# A nanobody against the helical face of an anti-sigma factor antagonist

The site on this Peptococcus anti-sigma factor antagonist poses a problem of mixed chemistry. Its helices expose leucine, isoleucine and valine, while aromatic, polar and charged groups lie around them. A binder must cover the hydrocarbon closely without stranding those polar groups away from water or a bonding partner. All structures and outcomes here are computed predictions rather than measurements.

Target sequence: MASYCVKNYDGYVEVILEGDITLEQSFDFKEDIKKRIQELHIYNVMVDLEKVSFIDSSGLGMLISFYKEINEKQGQIVFFNVQEYVRKLLKLVNLDKIFSVLPDRPAALSALKETE

Starting nanobody: DVQLVESGGGLVQAGGSLGLSCAASGTIHSNGNRGWYRQAPGKQREMVATSLFGEFTYYADSAKGRFTISRDNAKNTVYLQMNSLKPEDTAVYYCNYITFPSPYSLLEYWGQGTQVTVSS

Structure prediction before any mutation:
Amino acid sequence: MASYCVKNYDGYVEVILEGDITLEQSFDFKEDIKKRIQELHIYNVMVDLEKVSFIDSSGLGMLISFYKEINEKQGQIVFFNVQEYVRKLLKLVNLDKIFSVLPDRPAALSALKETE
Amino acid sequence: DVQLVESGGGLVQAGGSLGLSCAASGTIHSNGNRGWYRQAPGKQREMVATSLFGEFTYYADSAKGRFTISRDNAKNTVYLQMNSLKPEDTAVYYCNYITFPSPYSLLEYWGQGTQVTVSS
Repeated sequence: MASYCVKNYDGYVEVILEGDITLEQSFDFKEDIKKRIQELHIYNVMVDLEKVSFIDSSGLGMLISFYKEINEKQGQIVFFNVQEYVRKLLKLVNLDKIFSVLPDRPAALSALKETE
Repeated sequence: DVQLVESGGGLVQAGGSLGLSCAASGTIHSNGNRGWYRQAPGKQREMVATSLFGEFTYYADSAKGRFTISRDNAKNTVYLQMNSLKPEDTAVYYCNYITFPSPYSLLEYWGQGTQVTVSS
């Protein structure tokens, strides 16, 4: 069962995804998460993928949509705790050249704080 | 089943332009990942341009500002317009189509390649 959580911190937002992110989850998650970030007006975002073991084309499209919106608002988005299978998918479609992918939460926090 | 056929390669002088096409036979998703890659003699295959899930395009640094990827979904065809060509652009150019319809299903299709030769 897939789920998401959005945590508001001082100056940044953490989005936690869990489960298999597929077509049916991606539309609802995309709309809800975008709405929550817009309501918070915080465009320094980190995405925790530790509990995501699979993501399909629609799920990757959702991540790209977040990337585009955050960049349009001149913010920053980073991804971290990416499991090996998902990392291979990112490399296969060249998203590893586009996304900022960090090994863990401390590295993700450092990356967000460095972009003052 | 899906088959990809590249066309449009050939010999062109430096500074010239060339348009490549990649037609797909069979049923494909209009928002699938389509890309152009190239392989020069003695080098590894490298990404040139990619159209990610119908939403986002990305170009290798060597292609930015000179190459444009585009799609015609009605013809199941992806294009690569190459301008201001340089001798170092000489390579076999390949297109691909990648999709992930389910958890254990990775579908990756490649064309046969088309030769582009840029003379000095």

Numbering runs sequentially along each chain and follows no antibody scheme. In the starting model, the binder's CDR2 residues L52, F53 and F56 gather around target I64. In CDR3, binder I98, F100 and L106 cover target L89, L92 and V93, while framework Y37 hydrogen-bonds to target N94. Each mutant is built on, and compared with, the current lead.

## CDR3 and CDR2 on the aliphatic surface

In silico, L106W should lower affinity for the target. Leucine and tryptophan both rest on target L92, so the larger ring finds no new partner. Elsewhere, binder M47 gains target K97, but binder F56 leaves target I98. The indole may be an awkward shape for this spot, and the starting design remains the lead.

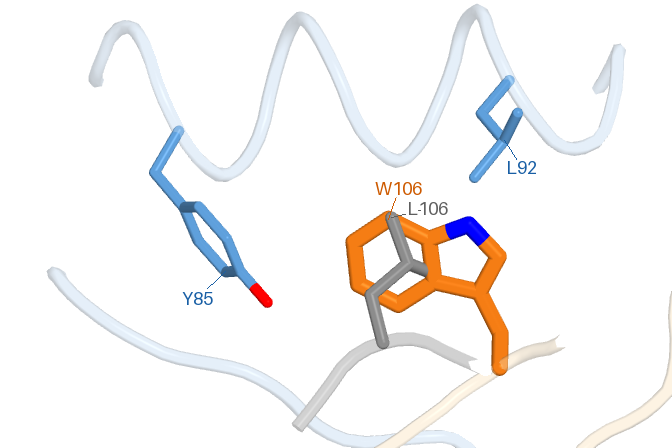
L106W near target Y85 and L92, with the old side chain in gray, the new one in orange and target residues in blue. Only one of the repeated predictions is pictured each time, with dashes for its possible hydrogen bonds; a bond that most other predictions lack is treated as absent in the text.

The mutant L52G/F100Y is predicted to be strongly affinity-lowering. In the lead, binder L52 lies against target I64, V93 and L95, and binder F100 spans target D56, S57, L60, L89 and V93. The mutant cannot be placed reliably. Glycine removes a hydrophobic side chain and tyrosine brings a hydroxyl to a largely nonpolar patch, so either could be responsible.

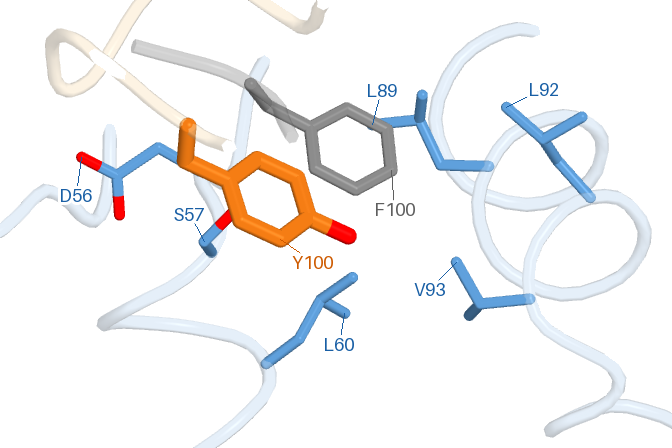
F100Y, with the mutant laid onto the earlier design's pose, among target D56, S57, L60, L89, L92 and V93.

With Y58W, L106Y and E108Q, predicted binding suffers. Beforehand, binder Y58 meets target K97 and I98, while binder L106 sits on target L92 and binder E108 grazes it. The new binding geometry is uncertain. An aromatic at 106 again accompanies a loss, although its share cannot be separated.

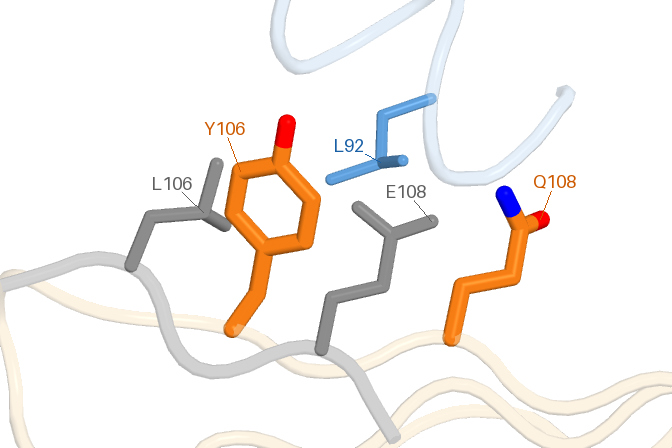
L106Y and E108Q beside target L92.

The computed affinity of F53I/I98T/L106R decreases sharply. The lead's F53 covers target S57, L60, I64 and V93, and its I98 and L106 converge on target L92. No dependable arrangement emerges for the mutant. Surrounding that leucine with a hydroxyl and a charge is plausibly costly, as may be the removal of the ring at 53.

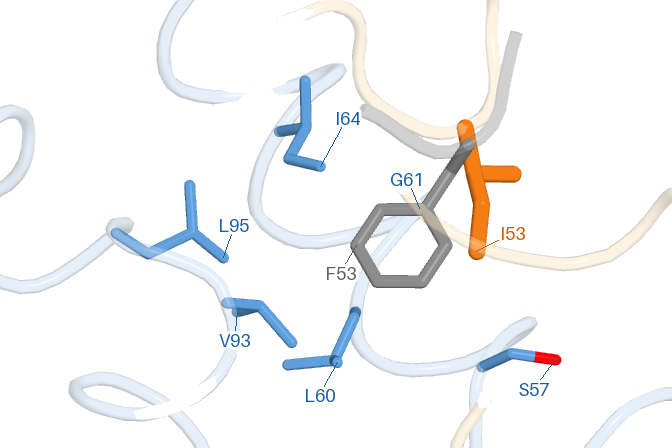
F53I among target S57, L60, G61, I64, V93 and L95.

## CDR3 and the target's loops

Modelling suggests that, upon Y58L, P103R and L106I, the binder gains affinity. Where proline meets only target F54, R103 keeps that contact and adds a salt bridge to target D20 and a backbone hydrogen bond to target Y85. Binder I106 reaches target L89 as well as L92, and L58 exchanges target K97 for N94 while staying on target I98. Charge pairing and broader aliphatic contact are both credible contributors. All three substitutions pass into the current lead.

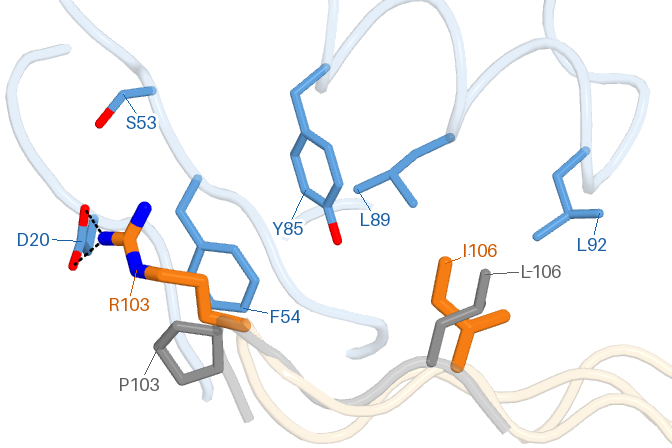
P103R and L106I with target D20, S53, F54, Y85, L89 and L92.

## CDR1 and CDR2 around target I64 and V93

The substitution F53L yields a binder expected to be looser than the current lead. Leucine retains target S57 and L60 but falls short of I64 and V93, which the ring reaches. Binder F100 also loses target V93, though binder I98 gains it, and binder M47 leaves target N94. Thinner coverage may explain the loss.

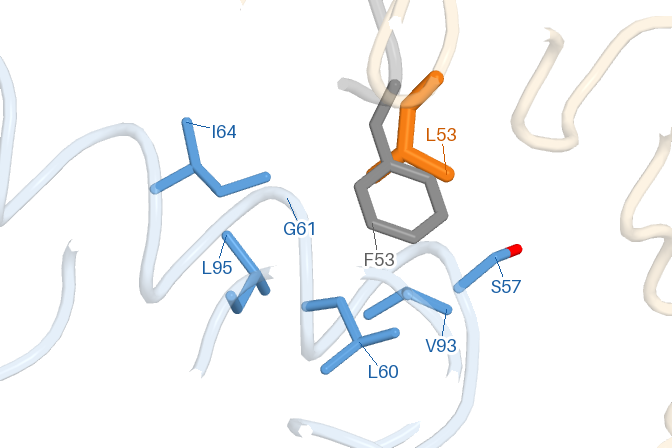
F53L facing target S57, L60, G61, I64, V93 and L95.

In silico, N33A together with F53L should raise affinity. Binder L53 again meets only target S57 and L60, and alanine touches target V93 as asparagine does. Elsewhere, binder T50 gains a hydrogen bond to target N94, binder F56 and Y104 gain target L95 and F54 respectively, and binder I98 leaves target L92.

Because F53L alone is unfavorable, the comparison credits N33A, at least in this background. Removing a polar amide beside a valine may let the neighbors settle more closely. The double mutant becomes the current lead.

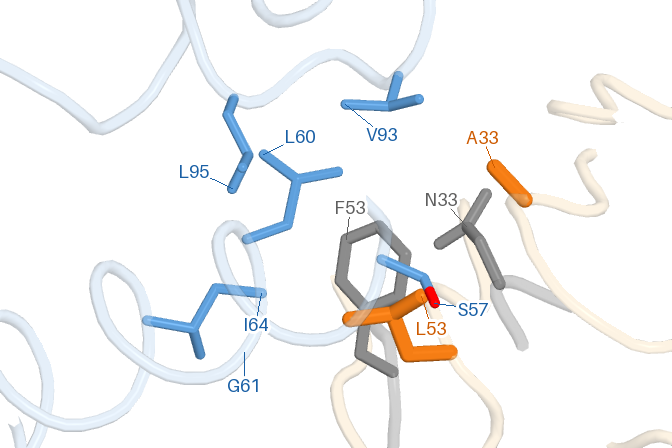
F53L and N33A with target S57, L60, G61, I64, V93 and L95.

## The aromatic and polar borders

The mutant L53Y/Y104W/I106L is modelled as affinity-lowering. Binder Y53 trades leucine's nonpolar contacts for a backbone hydrogen bond to target S57. Binder Y104 hydrogen-bonds to target S53 and lies against target F54 and Y85, whereas W104 finds no stable partner. Binder L106 keeps target L92 but gives up Y85 and L89. Gains by binder I98 and F100 apparently do not compensate.

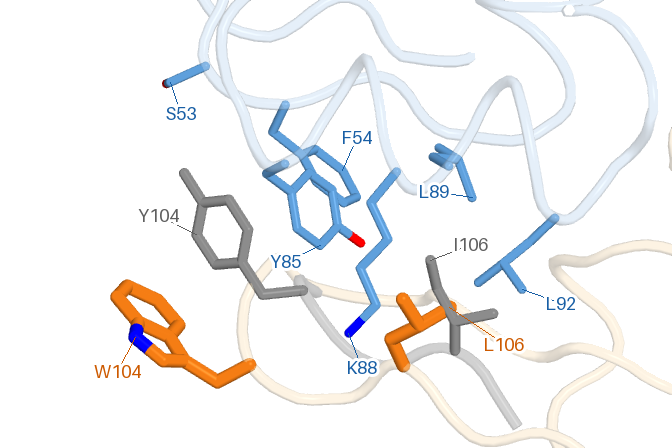
I106L and Y104W near target S53, F54, Y85, K88, L89 and L92.

With A33P, F56Y and R103V, computed binding suffers greatly. Binder P33 still touches target V93, but V103 keeps only target F54 and cannot pair with D20. The ring at binder 56 stays on target I64 while moving from Y67, K68, L95 and I98 toward G61 and S65. Binder L53 and F100 both leave target L60. This suggests a shifted interface, for which no single substitution can be blamed.

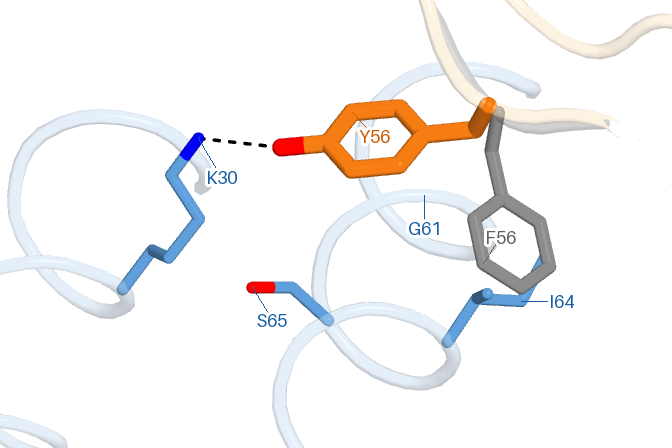
F56Y, with the old binder laid onto the new pose, near target K30, G61, I64 and S65.

The predicted affinity of G54S/E55R/L58F is roughly maintained. Neither glycine nor serine at binder 54 engages the target steadily, and R55 only brushes target G61 and S65. Binder F58 keeps target I98 and exchanges N94 for L95, while binder F56 withdraws from target Y67, L95 and I98. One ring may simply take over from the other. The substitutions are not kept.

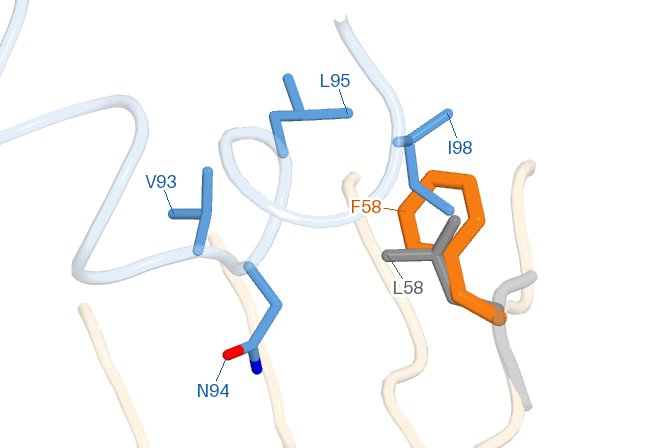
L58F beside target V93, N94, L95 and I98.

Modelling suggests that, upon T50N, Y104M and S105M, the binder loses a great deal of affinity. The hydrogen bond from binder 50 moves from target N94 to the backbone of V93. Binder M104 retains target F54 but loses Y85 and the bond to S53, and M105 lacks serine's faint contact with Y85. Methionine offers neither ring nor hydroxyl, which may matter at 104, although the change at 50 could also contribute.

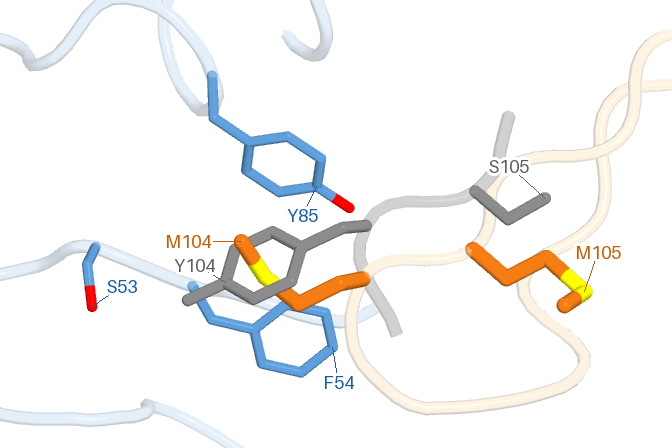
Y104M and S105M with target S53, F54 and Y85.

## CDR2 beside target N94 and L95

The substitution L52M gives a binder predicted to be looser than the current lead. Methionine preserves leucine's contacts with target I64 and V93 but misses L95. Its neighbors slip too: binder L53 leaves target L60, and binder F56 leaves target Y67 and L95. A longer, unbranched chain seems to disturb this cluster despite being hydrophobic.

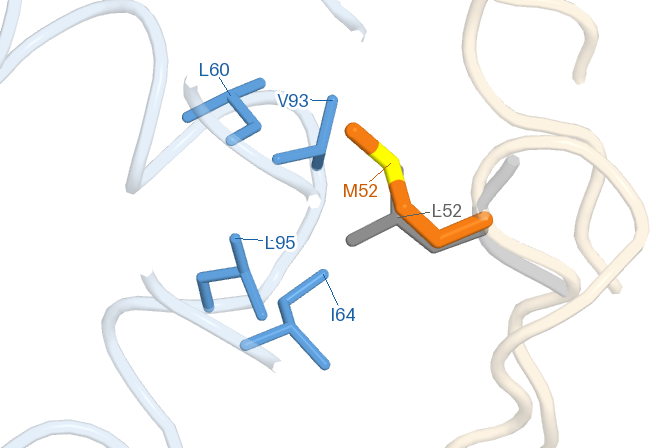
L52M among target L60, I64, V93 and L95.

In silico, T50I, R103A and Y104F together should lower affinity substantially. In the lead, these side chains make polar bonds to target N94, D20 and S53 respectively, and each substitution removes the group responsible. That is a plausible cause, but the mutant's placement is too uncertain to confirm it.

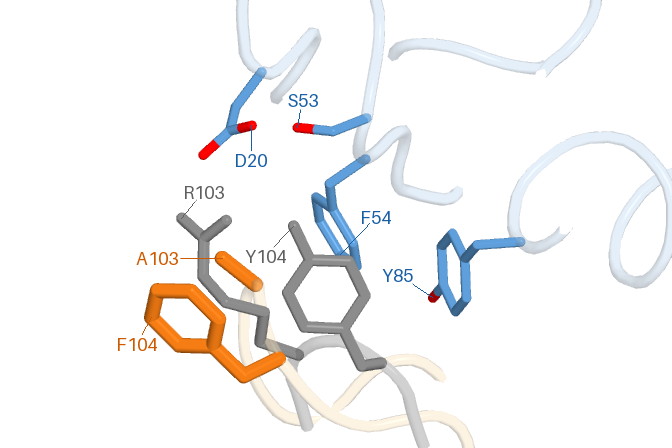
R103A and Y104F near target D20, S53, F54 and Y85.

## CDR3 along target Y85 to L92

The mutant E108Q is computed to be affinity-preserving. Glutamate leans on target L92, whereas glutamine only skims it, and binder I98 picks up that leucine. The charge has no salt bridge to the target, which may be why it appears dispensable. The lead keeps E108.

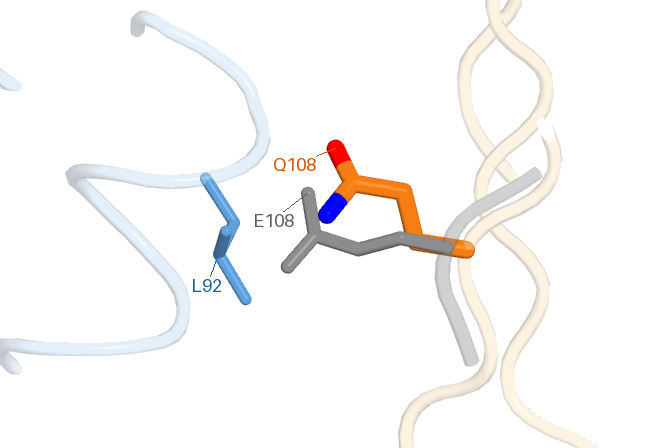
E108Q beside target L92.

With S105R, predicted binding is essentially unaffected. Serine and arginine each make only glancing contact with target Y85, and nothing else changes. The side chain probably points toward solvent, where size and charge matter little. The lead keeps S105.

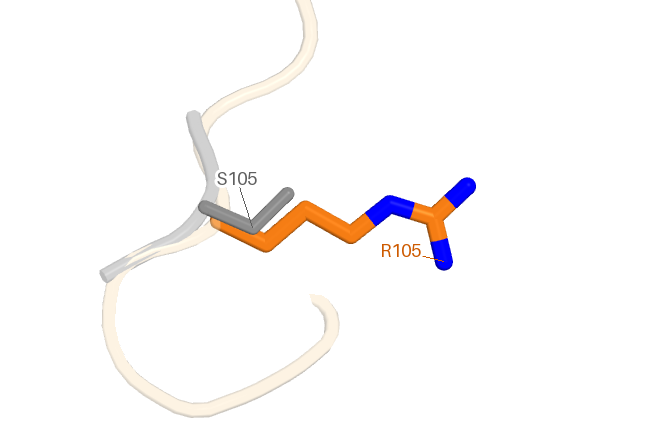
S105R, with no target residue close enough to be drawn.

The modelled affinity of Y104L/S105D/I106V decreases. Binder L104 loses the hydrogen bond to target S53 and the contact with Y85, and scarcely reaches F54. Binder D105 has no lasting partner. V106 only grazes target Y85, L89 and L92, on which isoleucine sits firmly. The smaller side chains at 104 and 106 probably leave this surface underfilled.

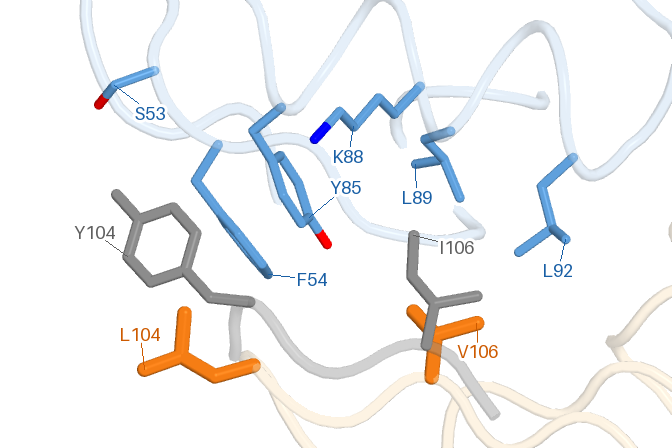
I106V and Y104L with target S53, F54, Y85, K88, L89 and L92.

Taken alone, I106V produces a binder expected to be looser than the current lead. Contact with target Y85, L89 and L92 again becomes marginal. Binder Y104 gains a hydrogen bond to target D20 but leaves Y85, while binder L53 and F100 lose target L60 and V93 respectively. Valine shares isoleucine's branching, so the missing carbon appears to supply necessary reach.

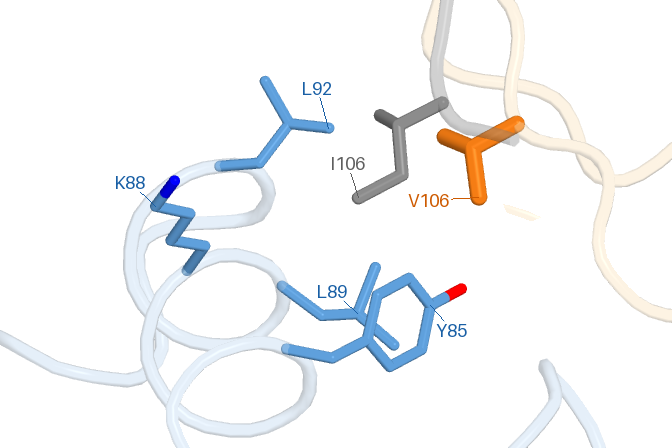
I106V facing target Y85, K88, L89 and L92.

## The patch formed by target I64, V93 and L95

Modelling suggests that, upon L52V, the binder gains affinity. Valine keeps leucine's contacts with target I64, V93 and L95, so its own partners do not explain the gain. Elsewhere, binder E55 forms a backbone hydrogen bond to target K68 and binder I106 reaches target K88, although binder L58 leaves target I98. A compact, branched side chain may let CDR2 seat better, consistent with methionine's poorer showing. The substitution is kept.

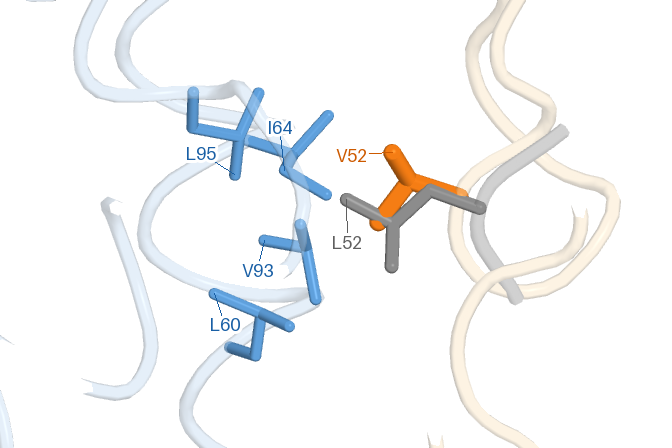
L52V among target L60, I64, V93 and L95.

## The interface as a whole

The best design carries N33A, L52V, F53L, Y58L, P103R and L106I. It is predicted to bind far better than the starting nanobody, and its interface is modelled with confidence.

Final sequence: DVQLVESGGGLVQAGGSLGLSCAASGTIHSNGARGWYRQAPGKQREMVATSVLGEFTLYADSAKGRFTISRDNAKNTVYLQMNSLKPEDTAVYYCNYITFPSRYSILEYWGQGTQVTVSS

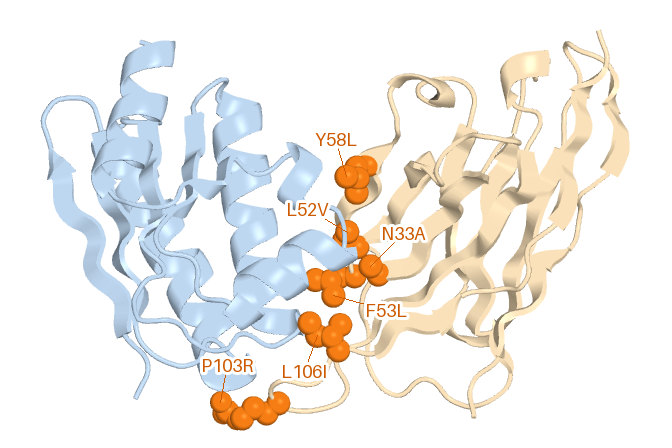
The whole final complex, with the target in pale blue, the binder in pale orange and side chains that differ from the start as orange spheres.

The predictions favor closely sized hydrophobic side chains over the target's helices. The clearest cases are valine at binder 52, against target I64, V93 and L95, and isoleucine at binder 106, along target Y85 to L92. Alanine at binder 33 is favored beside target V93 when paired with L53. Binder F56, I98 and F100 complete the nonpolar cover, though their replacements occur only alongside other substitutions.

At the border, the favored design pairs binder R103 with target D20, binder Y104 with target S53, F54 and Y85, and binder Y37 and T50 with target N94. Mutants that replace R103, Y104 or T50 in this network all fare worse, always in combination with other changes. Binder 105 and 108 each tolerate a change of charge.

The predictions argue against methionine at binder 52, tryptophan or valine at 106, leucine at 53 while N33 remains, and stripping the border of its polar groups. They favor a binder that matches length and branching to each nonpolar patch and supplies a partner for the polar groups around it.